# Reshaping a minibinder against a TetR/AcrR regulator

The target, a Burkholderiaceae TetR/AcrR family transcriptional regulator or one domain of it: MLETGPVDFSLRAGISVSNLQYYFPTRPAVLRAVMEPEINAYLDDLKRALDSSVSPREVFEVILKQTLHDAKDIKYVSLWRHFLSFASTDPECAKLFDEWYETLTHELARVIRGMNPKYNVANSMDVATLVISMAEGLALQLGAGRMKRTDMRGFEQKYIVTAKCIVKGEVPCVSDE

The starting 77-residue minibinder: LANRNLSRHQSFMASLIIAIVAFKVGDEAKEKGLTKEEVKEKLAEGLRAGFKEYLDIDLDDEEVDEIVDKLIDIMES

In silico complex, binder last:
């Protein structure tokens, strides 16, 4: 308990304030208060776009453009990587992250069903998970500076085309019976 | 924060910075047994450094105090 002798010695000299160890709130409380409003604002924008006259295809195009913009911001990707590490070290944070990803996946699945009505709920969730997984992987690749390399030329367009193919069902994401 | 007219992207980055600073200071507070005043000082230091490094924003004293006070309120709620 008392790791630093000099500080502990000073505190034991009769200063009652020195006996107060400040308990900072649990990480989920911080996440809910600080991050949840921003995440909910993003999700609300997505819901409004789906409920407007803007087509699901146009909504999906905006999502892809934003994903590429964010993935190319080295400072943003660095913050996001650091932030995600909390989920690997704190089970309560992991649960909150899972709730946020589940909500995001459901909303993206609605966009996907709007683009391809043949998908049922379960299949659209699988497709949405793949698209989100690709976006996370893209951020790791581009945010590390790889976009400046010649072997990465044209990759942004290849990413866009591939994501559209998956949504259209041109890549097997669903069991074919 | 409020007076900076941040884009949604920048606002999200600001929230990430605040959360990361809060987590790091929280971990240090548990490890070293920091007082409330020591927690406030470390939050202020981390916020100034983080906002400067990632957003190129020099937070003024009022902005820092507002963020620190909100974090403390979360802790005591």
């Amino acid at each position: 308990m008392l790791e630093t002798g000099p500080v502990d010695f000073s505190l034991r000299a009769g200063i009652s304030v020195s006996n107060l160890q400040y308990y900072f709130p649990t990480r989920p409380a911080v996440l809910r208060a600080v991050m949840e409003p921003e995440i909910n604002a993003y999700l609300d924008d997505l819901k409004r776009a789906l409920d407007s006259s803007v087509s699901p295809r146009e909504v999906f195009e905006v999502i892809l453009k934003q994903t590429l913009h964010d993935a190319k911001d080295i400072k943003y990707v660095s913050l996001w990587r650091h932030f995600l590490s909390f989920a690997s070290t704190d089970p309560e944070c992991a649960k909150l992250f899972d709730e946020w990803y589940e909500t995001l996946t459901h909303e993206l699945a609605r966009v996907i069903r709007g683009m391809n009505p043949k998908y049922n709920v379960a299949n659209s969730m699988d497709v949405a998970t793949l698209v989100i997984s690709m976006a996370e992987g893209l951020a790791l690749q581009l945010g590390a500076g790889r976009m400046k390399r010649t072997d990465m030329r044209g990759f942004e367009q290849k990413y866009i085309v591939t994501a559209k193919c998956i949504v259209k069902g041109e890549v097997p994401c669903v069991s074919d019976e | 924060l409020a007076n900076r007219n941040l884009s949604r992207h920048q606002s999200f980055m600001a929230s990430l910075i605040i959360a990361i600073v809060a987590f790091k200071v929280g971990d240090e507070a548990k490890e070293k047994g920091l007082t409330k005043e020591e927690v406030k000082e470390k939050l202020a230091e981390g916020l100034r450094a983080g906002f400067k490094e990632y957003l190129d924003i020099d937070l003024d004293d009022e902005e820092v105090d507002e963020i620190v006070d909100k974090l403390i309120d979360i802790m005591e709620s």

The binder's first helix lay across a hydrophobic site formed by target M35, Y76, L79, W80, F83 and F86, with target E38, D45 and R27 at its edges. Its second and third helices added contacts alongside. All structures were predicted, and each effect came from comparing modelled interfaces, with nothing measured. Every round was judged against the parent, the best design up to that point.

## The central groove and its flanks

Round 1 made the swaps L16I and I17T in helix 1, and computed binding held level. I16 kept most of leucine's partners but lost target Y76, while the smaller T17 only grazed target L79. Binder F12 also lost target Y76 and W80. The thinner packing seemed tolerated, but the starting design remained the parent.

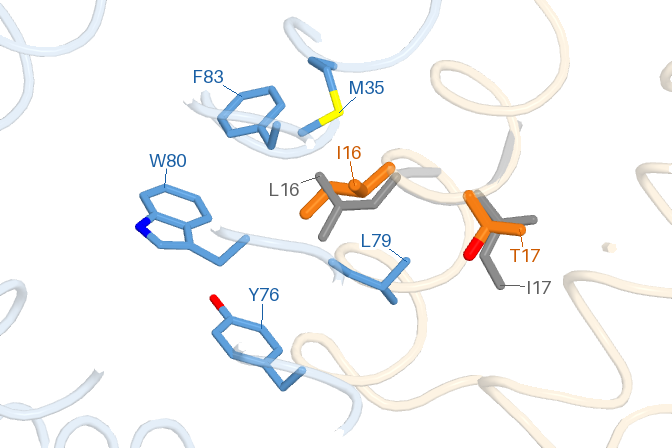
L16I and I17T, with old side chains in gray, new ones in orange, and target M35, Y76, L79, W80 and F83 in blue. Dashes in these pictures mark polar contacts in a single prediction; some don't hold up in repeat predictions, and the text doesn't count them.

In round 2, T35W in a loop and I72W in helix 3 had no clear predicted effect and were set aside. Both original residues had skimmed target Y22, whereas W35 reached target A13 and W72 met target Y23. Such peripheral contacts may bury too little of a tryptophan to help.

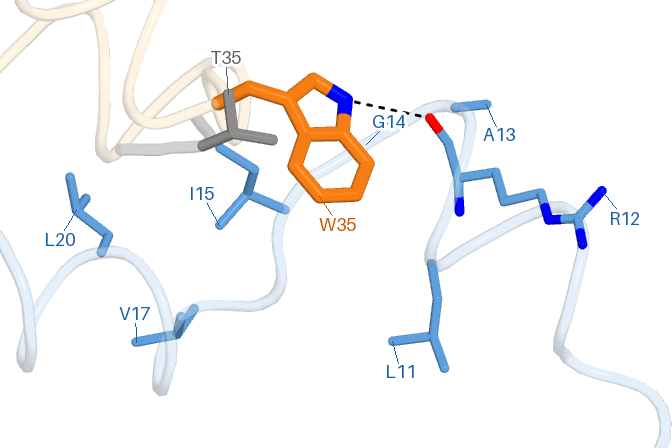
T35W near target R12, A13, G14 and I15.

Round 3 paired M13L in helix 1 with M75L in helix 3, for a predicted loss, so the parent stayed. Branched L13 kept target Y76 but lost K75 and L79, which the longer methionine had reached. Position 75 traded target Y22, Y23 and P25 for F24 and T26. The whole binder also shifted, making blame hard to assign.

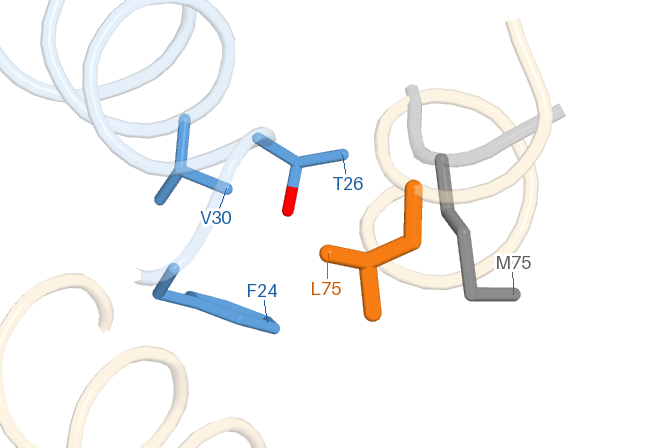
M75L with target F24, T26 and V30, the old binder laid onto the new pose.

## Along the first helix

Round 4 introduced F23L and K30A, both in helix 1, and was predicted to boost binding. L23 touched the same target residues as phenylalanine: R27, V30, L31 and F86. K30 had brushed target F24, while A30 made no lasting contact. Binder A19 gained target V34, so perhaps the smaller side chains let the helix settle differently. Both swaps entered the new parent.

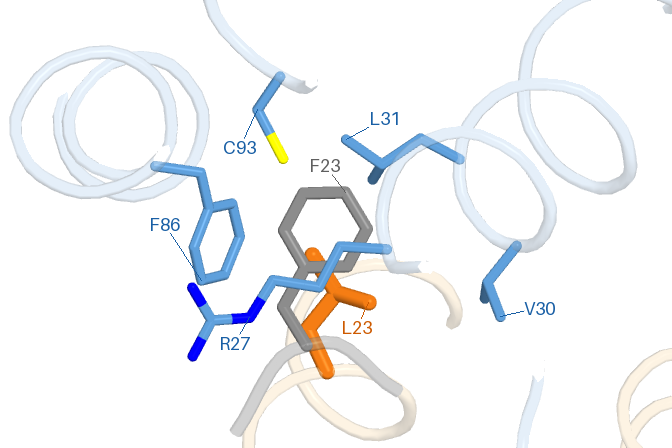
F23L among target R27, V30, L31 and F86.

With M13L and A30I in round 5, computed binding went down, and neither was kept. I30 now leaned against target F24, but L13 again lost target K75 and L79, and binder H9 loosened from target H69 and D73. The repeated pattern suggested that methionine's reach mattered, although M13L was never tested alone.

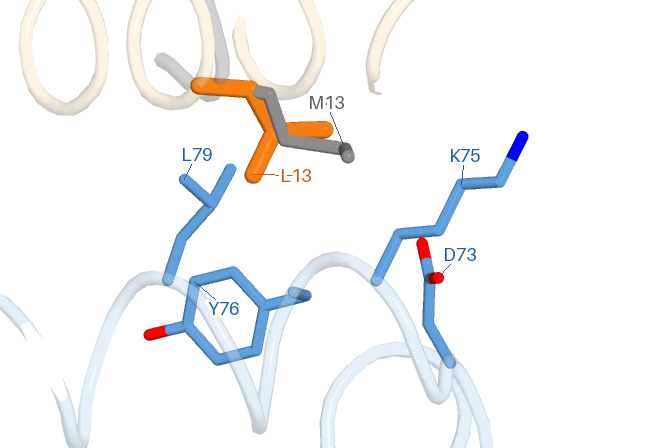
M13L beside target D73, K75, Y76 and L79.

Round 6 combined L16E with I74F in helix 3; the predicted effect was neutral, leaving the parent in place. E16 retained target M35, L79 and F83 but lost Y76 and W80. F74 extended from target A33 to P25, A29 and V30. A charge among hydrophobic residues is usually costly, so the ring's broader contact may have offset a penalty.

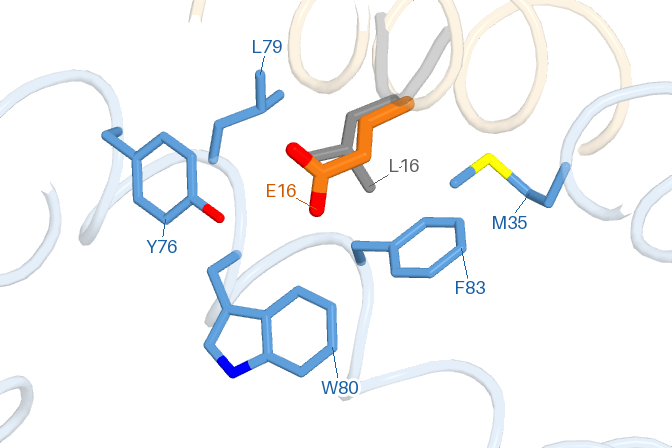
L16E amid target M35, Y76, L79, W80 and F83.

F12Y and A30D, the helix 1 swaps of round 7, were expected to reduce affinity and were dropped. Y12 held target M35, E38 and Y76 but lost W80, while D30 came against target F24. Each swap brought a polar group toward aromatic surface, and either could have paid a price for shedding water.

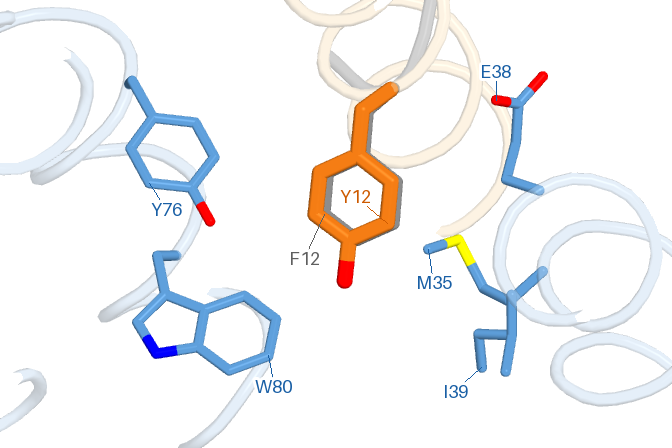
F12Y with target M35, E38, Y76 and W80.

## The acidic rim and the aromatic edge

Round 8 tried S15A in helix 1 and E76Q in helix 3, and predicted binding scarcely moved. Alanine rested on target M35 as serine had, suggesting that the hydroxyl was dispensable. Neither residue at position 76 engaged the target steadily. The parent was retained.

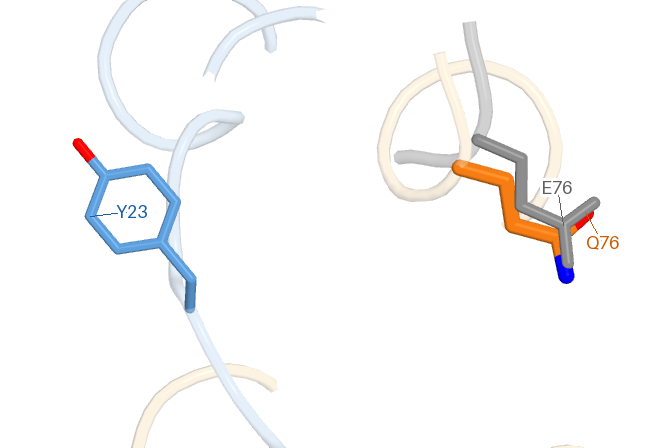
E76Q near target Y23.

For round 9, S11K and G26I in helix 1 gave a predicted gain. K11 lay against target E38, replacing serine's hydrogen bond to it. G26 had hardly reached target F24, whereas I26 met target Y23 and R27, and binder V39 also gained target Y23. Isoleucine plausibly filled empty space and steadied the helix, while lysine may have suited the acidic rim. The pair was carried forward, with their separate shares unknown.

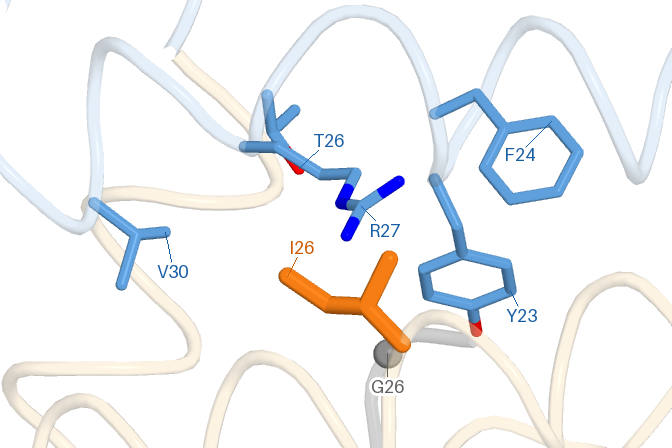
G26I facing target Y23, F24, T26, R27 and V30.

Round 10, with R8M and S15L in helix 1, was predicted to diminish binding. R8 had formed salt bridges with target E38 and D45 and touched A41; uncharged M8 found no steady partner. L15 added target E38 to its M35 contact, but binder K11 lost target E38 and binder L16 lost target M35. Lost charge pairing or crowding could explain the result, and both swaps were discarded.

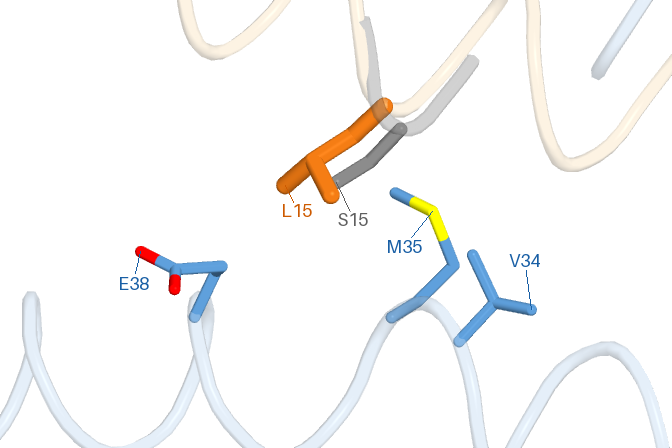
S15L beside target V34, M35 and E38.

In round 11, S7T in a loop and M75I left expected affinity about the same, so neither was adopted. Position 7 stayed clear of the target. I75 sat against target Y22 and Y23, where methionine had made only glancing contacts in this parent. Meanwhile binder I26 lost target R27 and binder V39 lost target Y23, possibly an even trade.

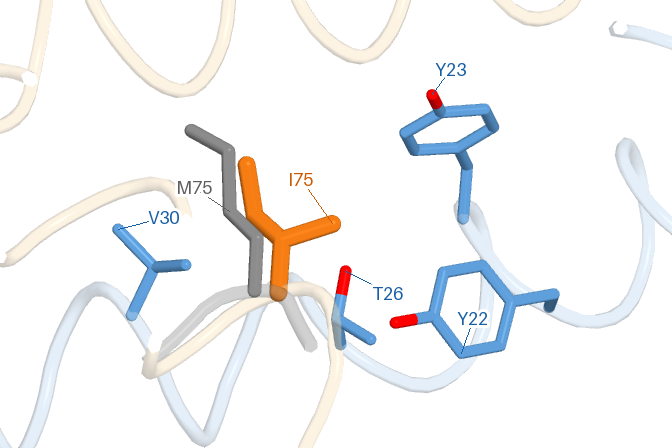
M75I near target Y22, Y23, T26 and V30.

## The hydrophobic face and its borders

Round 12 joined A19S in helix 1 to the reversal L23F. The predicted effect was negative, and the parent stood. Both positions kept their partners, so their own contacts did not explain it. Elsewhere, binder R8 and K11 lost target E38, and binder I26 lost target R27. Together with round 4, this hinted that leucine fitted position 23 better, though a polar serine against target M35 and F83 could also have hurt.

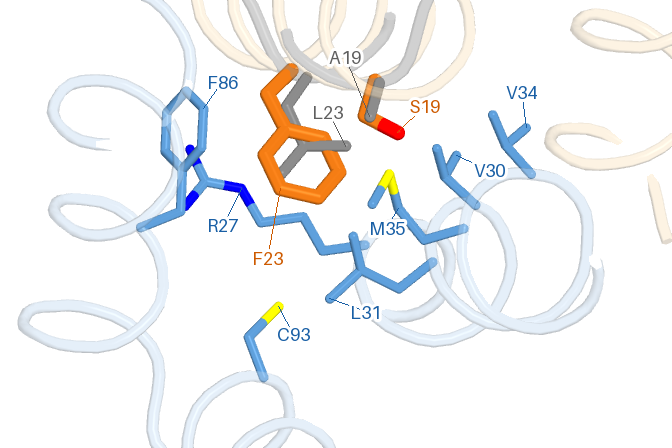
L23F and A19S with target R27, V30, L31, M35 and F86.

L16M and I74V brought neither a predicted gain nor a loss in round 13 and were not retained. Flexible M16 reached all of leucine's partners, and V74 still covered target A29, V30 and A33. Both sites apparently accepted another hydrophobic shape, even though binder R8 lost its salt bridge to target E38.

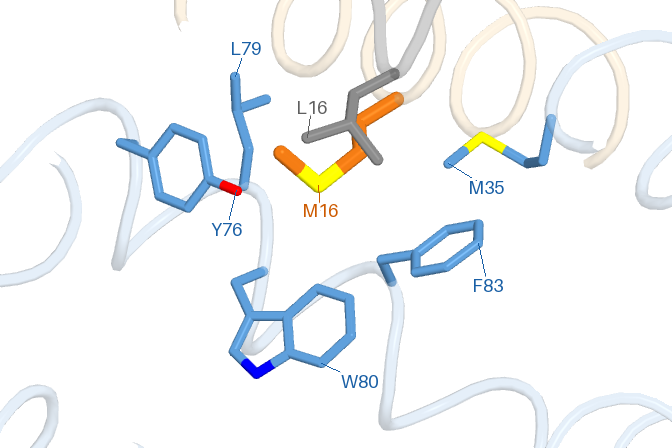
L16M among target M35, Y76, L79, W80 and F83.

Round 14 made K24L in helix 1 and E53D in helix 2, and computed binding was essentially unchanged. L24 gave up lysine's contact with target H82. D53 preserved the hydrogen bond to target K75, probably because that bond involved backbone and depended little on side-chain length. The parent carried on.

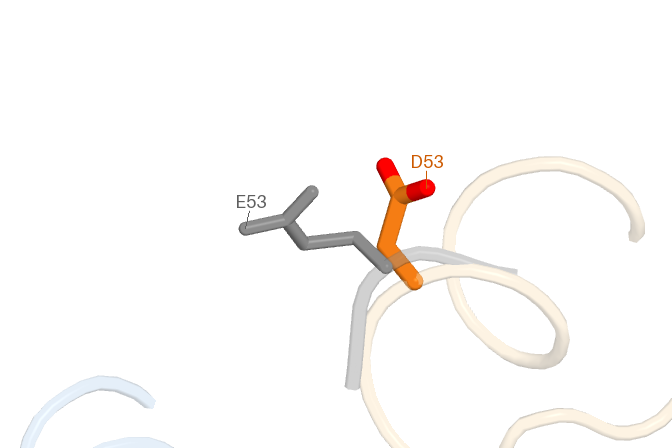
The E53D swap on the binder.

After I26V and I74L in round 15, computed binding went down, so both were rejected. Shorter V26 kept target Y23 but no longer reached R27. L74 held target V30 and A33 but lost A29. Either gap might have contributed, although the target R27 contact had also vanished in round 11 without a net cost.

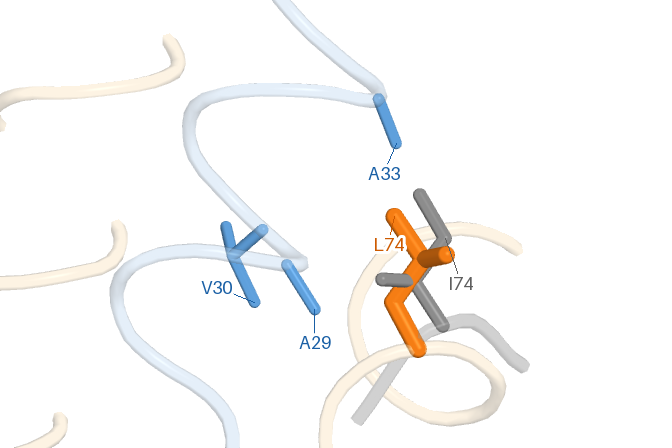
I74L against target A29, V30 and A33.

## The whole interface

The best design came from round 9 and carried S11K, F23L, G26I and K30A. Its predicted gain over the start was large, and its interface was modelled with confidence.

Its sequence: LANRNLSRHQKFMASLIIAIVALKVIDEAAEKGLTKEEVKEKLAEGLRAGFKEYLDIDLDDEEVDEIVDKLIDIMES

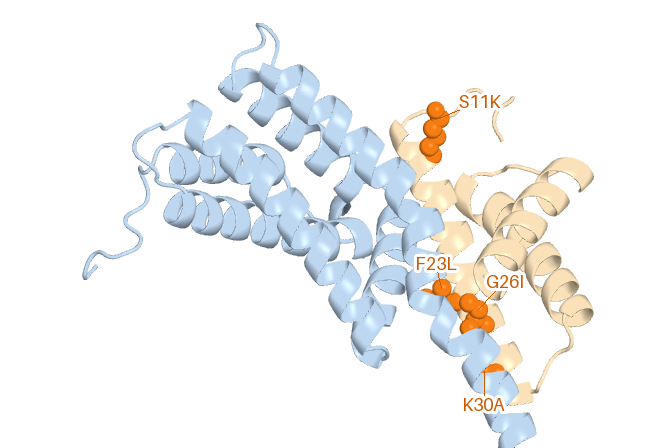
The final complex, with the target in pale blue, the binder in pale orange and the side chains changed from the start as orange spheres.

The predictions favored a hydrophobic stripe on binder helix 1, with F12, M13, L16, A19 and I20 covering the target surface around M35, Y76, L79 and F83. Further along, they favored leucine at 23, isoleucine at 26 and a small alanine at 30. Polar residues framed the stripe: binder R8 and K11 faced the acidic rim, H9 hydrogen-bonded to target D70 and D73, and binder D27 paired with target R27.

Binder position 16 tolerated several side chains, and position 74 accepted phenylalanine or valine. Predicted losses accompanied leucine at 13, 15, 74 or 75, removal of the charge at 8, added hydroxyls at 12 or 19, phenylalanine at 23, valine at 26, and isoleucine or aspartate at 30. Because all swaps came in pairs, these are choices to treat with caution, and some may be harmless alone.